# Substitutions in a minibinder against a DUF4878 domain-containing protein

The target was a DUF4878 domain-containing protein from Flavobacteriaceae, and the sequence used may represent a single domain. The site considered here comprised a helical stretch, mixing polar and hydrophobic side chains, and a loop near the C terminus.

Target sequence: MKRLLIIGMLTFLLACSESPKTPVETSQIVVESFYQRKNSKLKEYTTPGLYNSYMAVQEQMTNGKNGSSNFQLVKDTVYTDTAWVKFTSAYADRPETFKLIKQNGKWKVTETGLRERSPL

Starting binder, 68 residues: DEAKKAAKSLRKVLKMIEEDGDASIILAKAAKFLFNLVKEKSKDPEFVKEIKKEFKKKTRGLKEYFDQ

The predicted pose of the binder on its target:
Amino acid sequence: MKRLLIIGMLTFLLACSESPKTPVETSQIVVESFYQRKNSKLKEYTTPGLYNSYMAVQEQMTNGKNGSSNFQLVKDTVYTDTAWVKFTSAYADRPETFKLIKQNGKWKVTETGLRERSPL
Amino acid sequence: DEAKKAAKSLRKVLKMIEEDGDASIILAKAAKFLFNLVKEKSKDPEFVKEIKKEFKKKTRGLKEYFDQ
């Protein structure tokens, strides 16, 4: 009885031990999820306000079949609870910059930095 | 009416750009895309002129994102 509980707890702990995504990894997930219409992932890695913005325009801007992102980091800066990531992808002709915030130990792309001057 | 649907979506994006800043180039690109869609789908030049005025007003200061 107790040995079965220990095995069950170990399996649960192993399932919960996945490494958190970095700001750069989060940025790649978000840009890919938006164009590929993987909206569970998109919602998971964006603030609610940004997610609502993306949903308002996704149907008109994407077709869900955009192929490889060819994501390339240009620059990034990571602070304690905020981060900035500049990258290129196959989805846009110009580099893009995301602001991220850390919420409950998880990085999410946010809309709150739209008027802020990027440190990049 | 596709033009009115695009204009509704554009106004929602412009409200977010106006309130939340401009660090995300995706929102600026969405606004430009939707404005061009309104121009393409509308057969009412006065409606387009109205939407253009609102677009220019609410994206003032973001010109660098559109001229690239």
């Amino acid at each position: 009885m107790k040995r079965l509980l220990i095995i069950g707890m170990l399996t649960f702990l192993l399932a919960c031990s996945e490494s958190p995504k970095t700001p750069v990894e989060t940025s790649q997930i978000v840009v890919e999820s938006f164009y590929q219409r993987k909206n569970s992932k998109l919602k998971e890695y964006t603030t609610p306000g940004l997610y609502n913005s993306y949903m308002a325009v996704q149907e008109q801007m994407t077709n869900g079949k955009n192929g490889s992102s060819n994501f390339q980091l240009v620059k990034d800066t990571v602070y304690t609870d905020t981060a900035w990531v500049k990258f290129t992808s196959a989805y846009a002709d110009r580099p893009e910059t995301f602001k991220l915030i850390k919420q409950n130990g998880k990085w999410k792309v946010t809309e709150t930095g739209l008027r802020e001057r990027s440190p990049l | 009416d596709e033009a009115k649907k695009a204009a509704k979506s554009l106004r929602k994006v412009l409200k977010m750009i106006e309130e939340d800043g401009d660090a995300s180039i995706i929102l600026a690109k969405a606004a430009k895309f939707l404005f061009n869609l309104v121009k393409e789908k509308s057969k009412d030049p006065e409606f387009v002129k109205e939407i253009k005025k609102e677009f220019k007003k609410k994206t003032r200061g973001l010109k660098e994102y559109f001229d690239q």

All structures and changes in binding were computed, not measured. Each mutant was made from, and compared with, the best design so far, called the baseline. The first baseline was the starting binder, which could not be placed reliably on the target.

## 1. D20N/G21P/A23S

D20N removed a charge from binder helix 1, while G21P and A23S altered the following loop. None of the original residues had assignable contacts. The mutant ranked lower and was set aside. Its placement was also uncertain, so contacts could not explain the result.

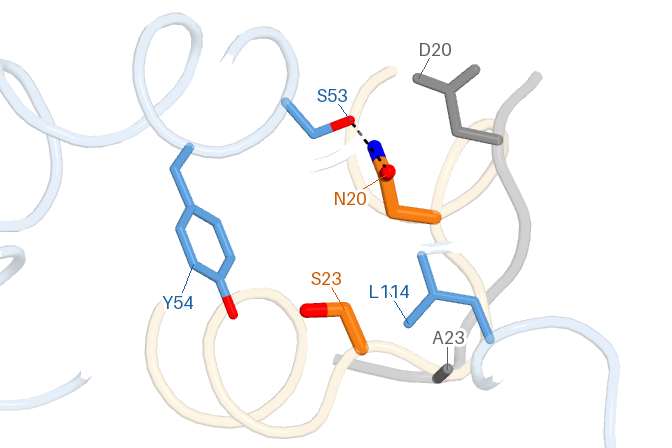
D20N and A23S near target S53, Y54 and L114, with the old binder laid onto the new pose (old side chains gray, new ones orange, target residues blue). In every panel, a dashed line is a polar contact in that particular model; the text goes by what most predictions agree on, which may be fewer bonds.

## 2. A23P/I26F/D67N

The starting binder, with its undefined contacts, next received I26F in helix 2 and the loop substitutions A23P and D67N. Predicted binding was far stronger, and this mutant became the baseline.

F26 lay against target S53, Y54, V57 and M61, P23 formed a backbone-to-backbone hydrogen bond with target L114, and N67 only grazed target R94. The aromatic ring plausibly anchored the binder on a largely hydrophobic patch, while proline may have stiffened the loop before helix 2. This mutant did not separate the three contributions.

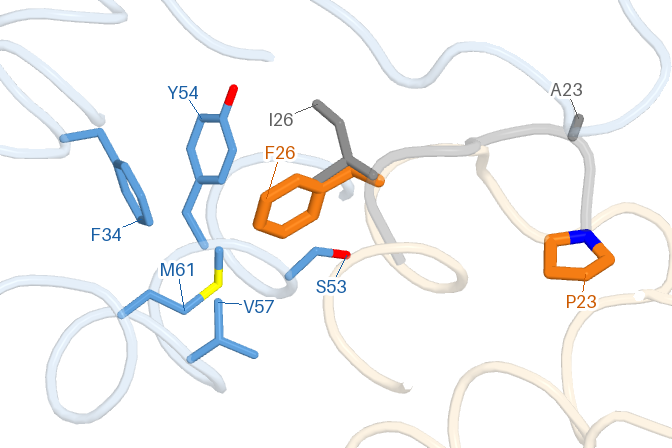
I26F and A23P with target F34, S53, Y54, V57 and M61, the old binder laid onto the new pose.

## 3. F26N/F33W

Two phenylalanines of helix 2 were replaced: F26, which contacted target S53, Y54, V57 and M61, and F33, which rested on target M61. The mutant was a far poorer predicted binder and was dropped. It had no dependable binding position. Small, polar asparagine probably could not cover the hydrophobic patch, although the bulk of W33 may also have interfered.

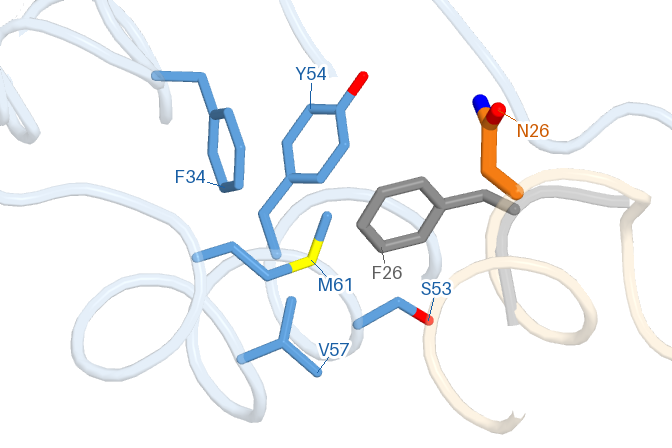
F26N with target S53, Y54, V57 and M61, the mutant laid onto the baseline pose.

## 4. K4E/I25L

K4E reversed a charge in helix 1, at a position without persistent target contact. I25L altered a helix 2 residue that packed against target T112 and L114 and shared a backbone hydrogen bond with T112. The pair was expected to help and was carried into the new baseline.

L25 kept the same interactions, and E4 remained uninvolved, so the contacts did not explain the gain. Leucine generally suits helices better than isoleucine, and glutamate near a helix N terminus can be stabilizing. Either effect could have contributed.

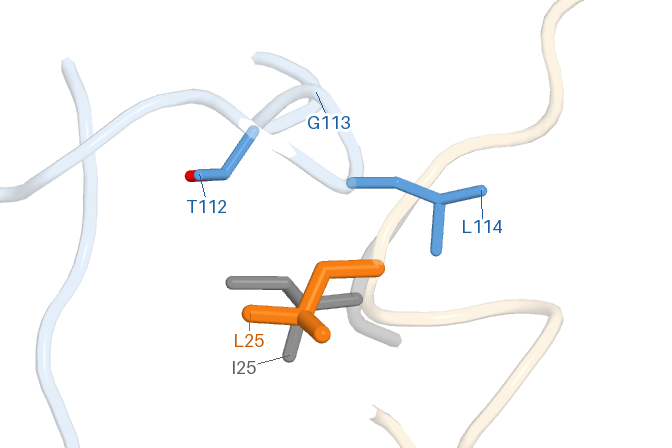
I25L beside target T112, G113 and L114.

## 5. D20N/G21P/K56E

D20N and G21P were now combined with K56E in binder helix 3. None of the three old residues touched the target consistently. Predicted binding was essentially unchanged, and the baseline stayed. The new residues also lacked steady contacts, which may explain the tolerance, although nearby binder P23 exchanged its packing against target L114 for a backbone hydrogen bond.

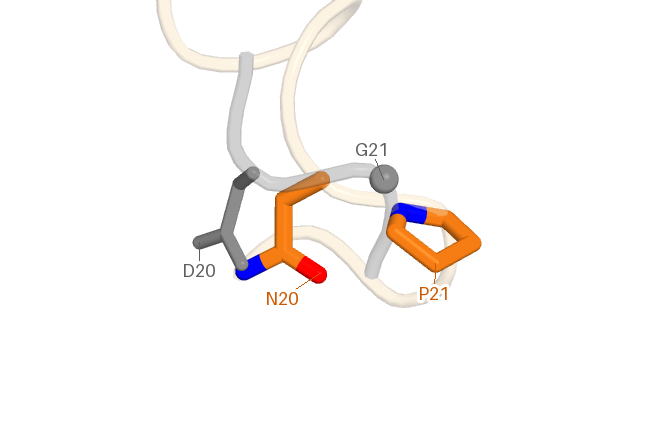
G21P and D20N, with no target residue near enough to be drawn.

## 6. A30S

A30S added a hydroxyl to a helix 2 residue that lightly touched target V57 and M61. The mutant ranked higher and became the baseline. S30 made the same marginal contacts, leaving the gain unexplained, though a small polar group was apparently acceptable at the edge of this hydrophobic patch.

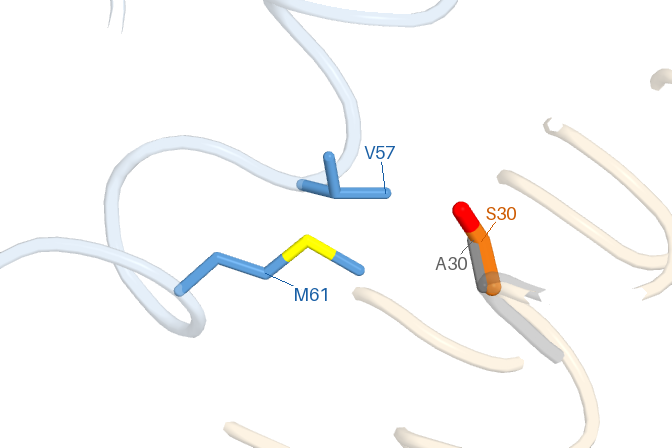
A30S beside target V57 and M61.

## 7. A6L/F33I/L34K

A6L enlarged a helix 1 residue that grazed target Q60. In helix 2, F33I and L34K replaced residues packed against target M61 and Q60, respectively. Predicted binding was much weaker, and the substitutions were discarded. The binder could no longer be positioned with confidence. Losing the ring beside M61, introducing a charge at position 34 or crowding at position 6 could each have been responsible.

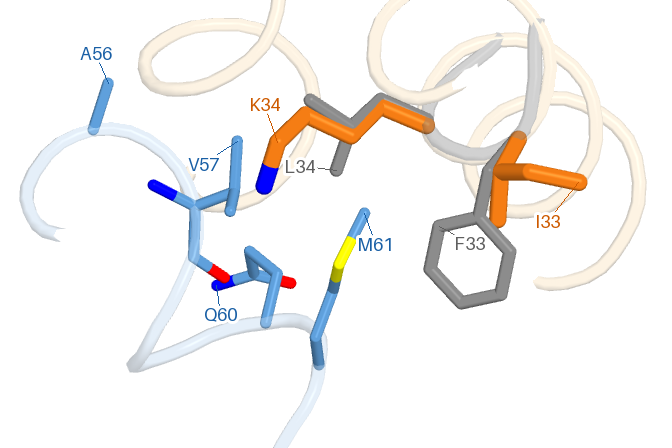
F33I and L34K with target A56, V57, Q60 and M61, the mutant laid onto the baseline pose.

## 8. A6I/S9D/P23L

A6I and S9D altered helix 1, where both old residues skimmed target Q60 and S9 also reached target A56. P23L replaced the loop proline resting on target L114. This combination ranked far lower and was not kept. No reliable arrangement of the complex emerged. A looser loop was one possible cause, alongside added bulk and charge at the interface rim.

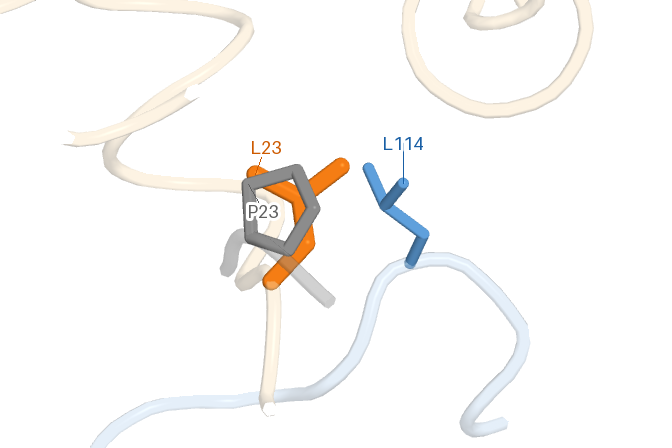
P23L beside target L114, the mutant laid onto the baseline pose.

## 9. M16L/S24Y/L37V

Three packing residues were changed together. M16 in helix 1 lay across target N52, S53 and A56, loop residue S24 met target E111, and L37 in helix 2 met target Q60. The substitutions were expected to hurt greatly, and the baseline stood.

L16 only brushed N52 and S53, and V37 had no steady contact, while Y24 packed against target L50 and E111. Leucine and valine probably lacked the reach of the residues they replaced. The tyrosine's own effect could not be distinguished.

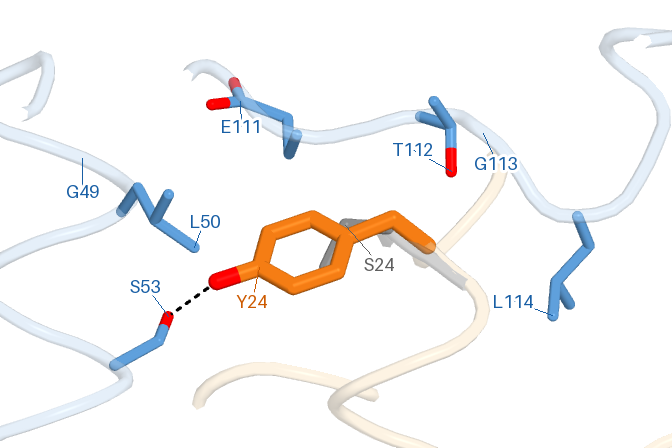
S24Y with target L50, S53 and the loop from E111 to L114.

## 10. L25I

L25I restored the starting residue at the position whose backbone hydrogen-bonded to target T112. The result was a far poorer predicted binder, so leucine was retained.

I25 packed against target L114 but lacked the hydrogen bond. Binder P23 and Y65 lost their packing on L114, while binder D22 and S24 gained contacts with target R115 and L114, respectively. Branching close to the backbone may have shifted the fit against the target loop. Isoleucine had supported the hydrogen bond in an earlier baseline, however, so its loss seemed to depend on the surrounding sequence.

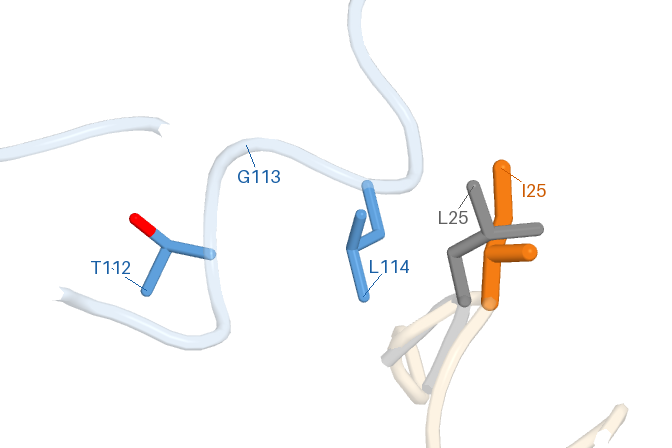
L25I beside target T112, G113 and L114.

## 11. S9W/L27Q

S9W put a large ring where serine had lightly touched target A56 and Q60. L27Q made a helix 2 residue polar where leucine had packed against target S53. The mutant ranked far below the baseline and was dropped.

W9 rested on A56, whereas Q27 only skimmed target S53 and E111. Binder K5 gained a salt bridge with target E59, and binder F33 and L34 gained packing on target Q60 and V57, respectively, but M16 lost its packing on S53 and A56. The binder may have tilted, acquiring contacts at the expense of more useful ones.

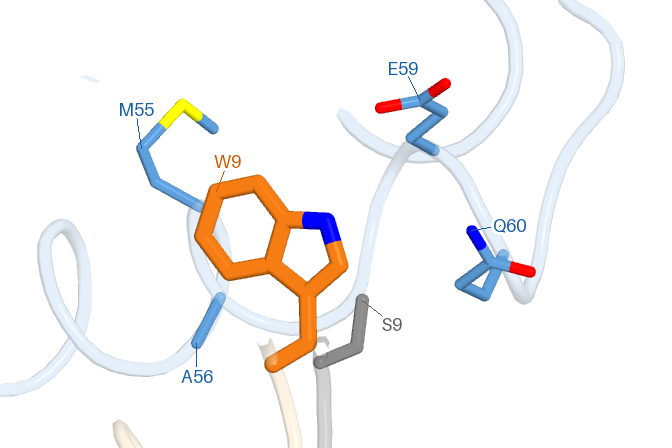
S9W with target M55, A56, E59 and Q60.

## 12. M16I/F33L

Branched aliphatic residues replaced M16, which spanned target N52, S53 and A56, and F33, which covered target M61. Predicted binding weakened sharply, and neither substitution was kept. I16 made only slight contact with N52 and A56, L33 scarcely reached M61, and binder L37 lost its packing on target Q60. Hydrophobicity alone seemed insufficient without suitable length and shape.

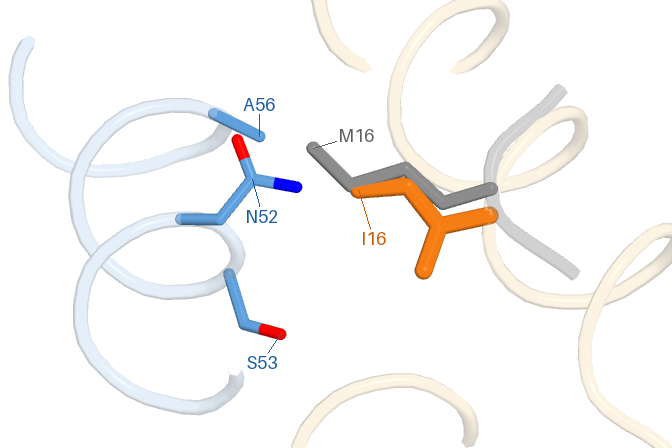
M16I with target N52, S53 and A56.

## 13. M16Y/P23I

M16Y placed a ring where methionine had contacted target N52, S53 and A56, and P23I replaced the proline against target L114. Together they were expected to hurt substantially, leaving the baseline in place.

Y16 merely grazed A56. I23 packed on L114 and hydrogen-bonded to its backbone, and binder L62 also reached L114, but binder S24 and L37 lost their packing on target E111 and Q60, respectively. A rigid ring may have followed the target helix less closely than flexible methionine, though the loss of proline could also account for the outcome.

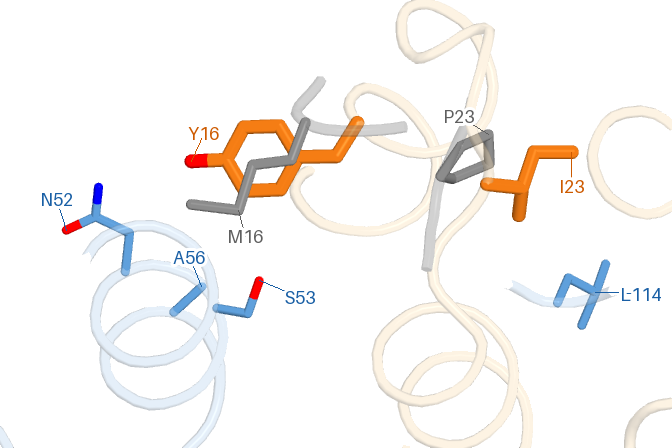
M16Y and P23I with target N52, S53, A56 and L114.

## 14. A6T/L27F/F33Y

Each substitution enlarged a side chain. A6 had brushed target Q60, while L27 and F33 had packed against target S53 and M61, respectively. The mutant was a much poorer predicted binder and was set aside.

T6 hydrogen-bonded to Q60, and F27 and Y33 kept their predecessors' partners. Elsewhere, packing was lost between M16 and target N52, S24 and target E111, and L37 and Q60. The added bulk may have held other parts of the interface apart.

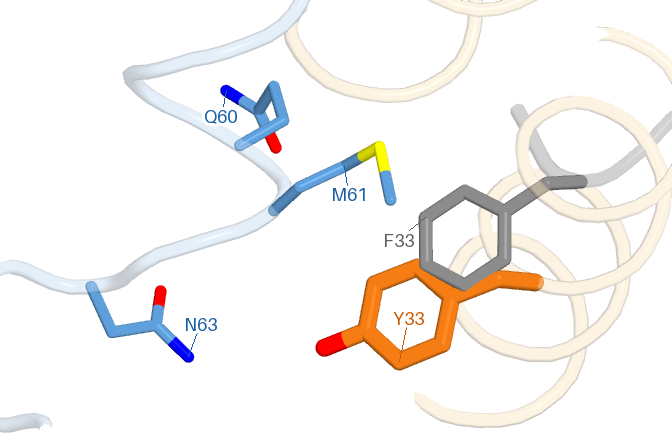
F33Y with target Q60, M61 and N63.

## 15. P23A

P23A returned the loop residue packed against target L114 to alanine. Predicted binding was far weaker, so proline stayed.

A23 still packed on L114 and formed a backbone hydrogen bond with it, and binder S24 gained a hydrogen bond to target E111. Farther away, M16 lost its packing on target A56, as did L37 on target Q60. This single substitution isolated the value of proline, which probably lay in constraining the loop and thereby aligning the flanking helices.

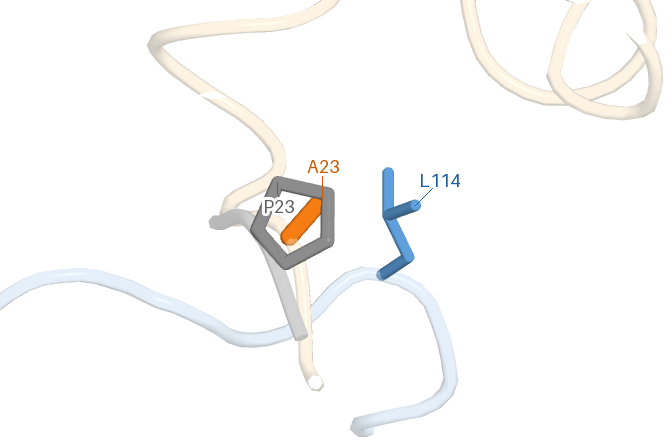
P23A beside target L114.

## 16. K5S/S30M

K5S shortened a helix 1 residue in glancing contact with target E59 and Q60, and S30M lengthened one that just reached target V57 and M61. The mutant ranked lower and was not adopted. S5 hydrogen-bonded to Q60 and M30 packed against V57 and M61, but binder M16 lost its packing on target A56. Filling the space at position 30 may have displaced helix 1, although K5S could also have contributed.

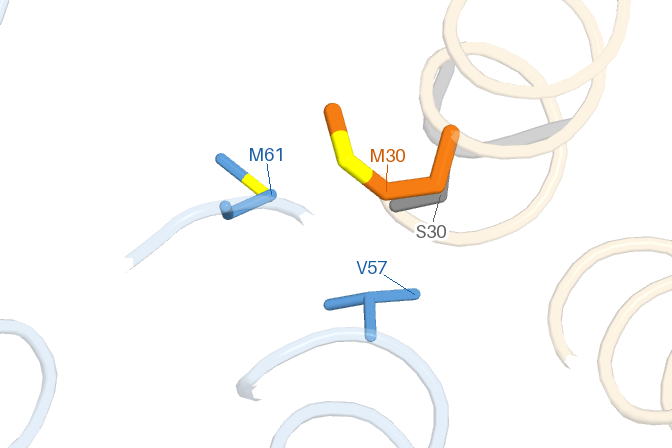
S30M with target V57 and M61.

## The final design and the target's preferences

The best design was mutant 6, carrying K4E/A23P/I25L/I26F/A30S/D67N. It ranked far above the starting binder and had a confidently predicted interface.

Final sequence: DEAEKAAKSLRKVLKMIEEDGDPSLFLAKSAKFLFNLVKEKSKDPEFVKEIKKEFKKKTRGLKEYFNQ

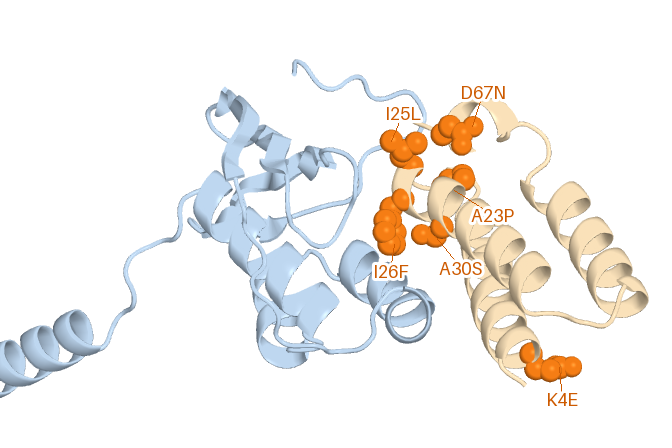
The final complex, with the target pale blue, the binder pale orange and side chains differing from the start as orange spheres.

Against the target helix, the predictions favored a closely fitted hydrophobic surface. Aromatic binder F26 covered target S53, Y54 and V57, and a second phenylalanine, F33, met M61. Long, unbranched M16 spanned target N52, S53 and A56, with binder K12 also on A56. Leucines completed the surface, L27 against target S53, and L34 and L37 against Q60. Where these positions were varied, other substitutions accompanied them, so their individual importance was inferred.

Against the target loop, the predictions favored rigid proline at binder position 23, beside L114, and leucine at 25, its backbone bonded to T112. Binder S24 and Y65 added packing on target E111 and L114, respectively. Single substitutions directly supported P23 over alanine, L25 over isoleucine and, beside the hydrophobic patch, S30 over alanine.

The predictions disfavored mutants that replaced P23 or M16, or that shortened, enlarged or added polarity to the established packing residues of helix 2. New hydrogen bonds, a salt bridge or extra packing did not improve predicted binding in mutants that also loosened the contacts of M16 or L37.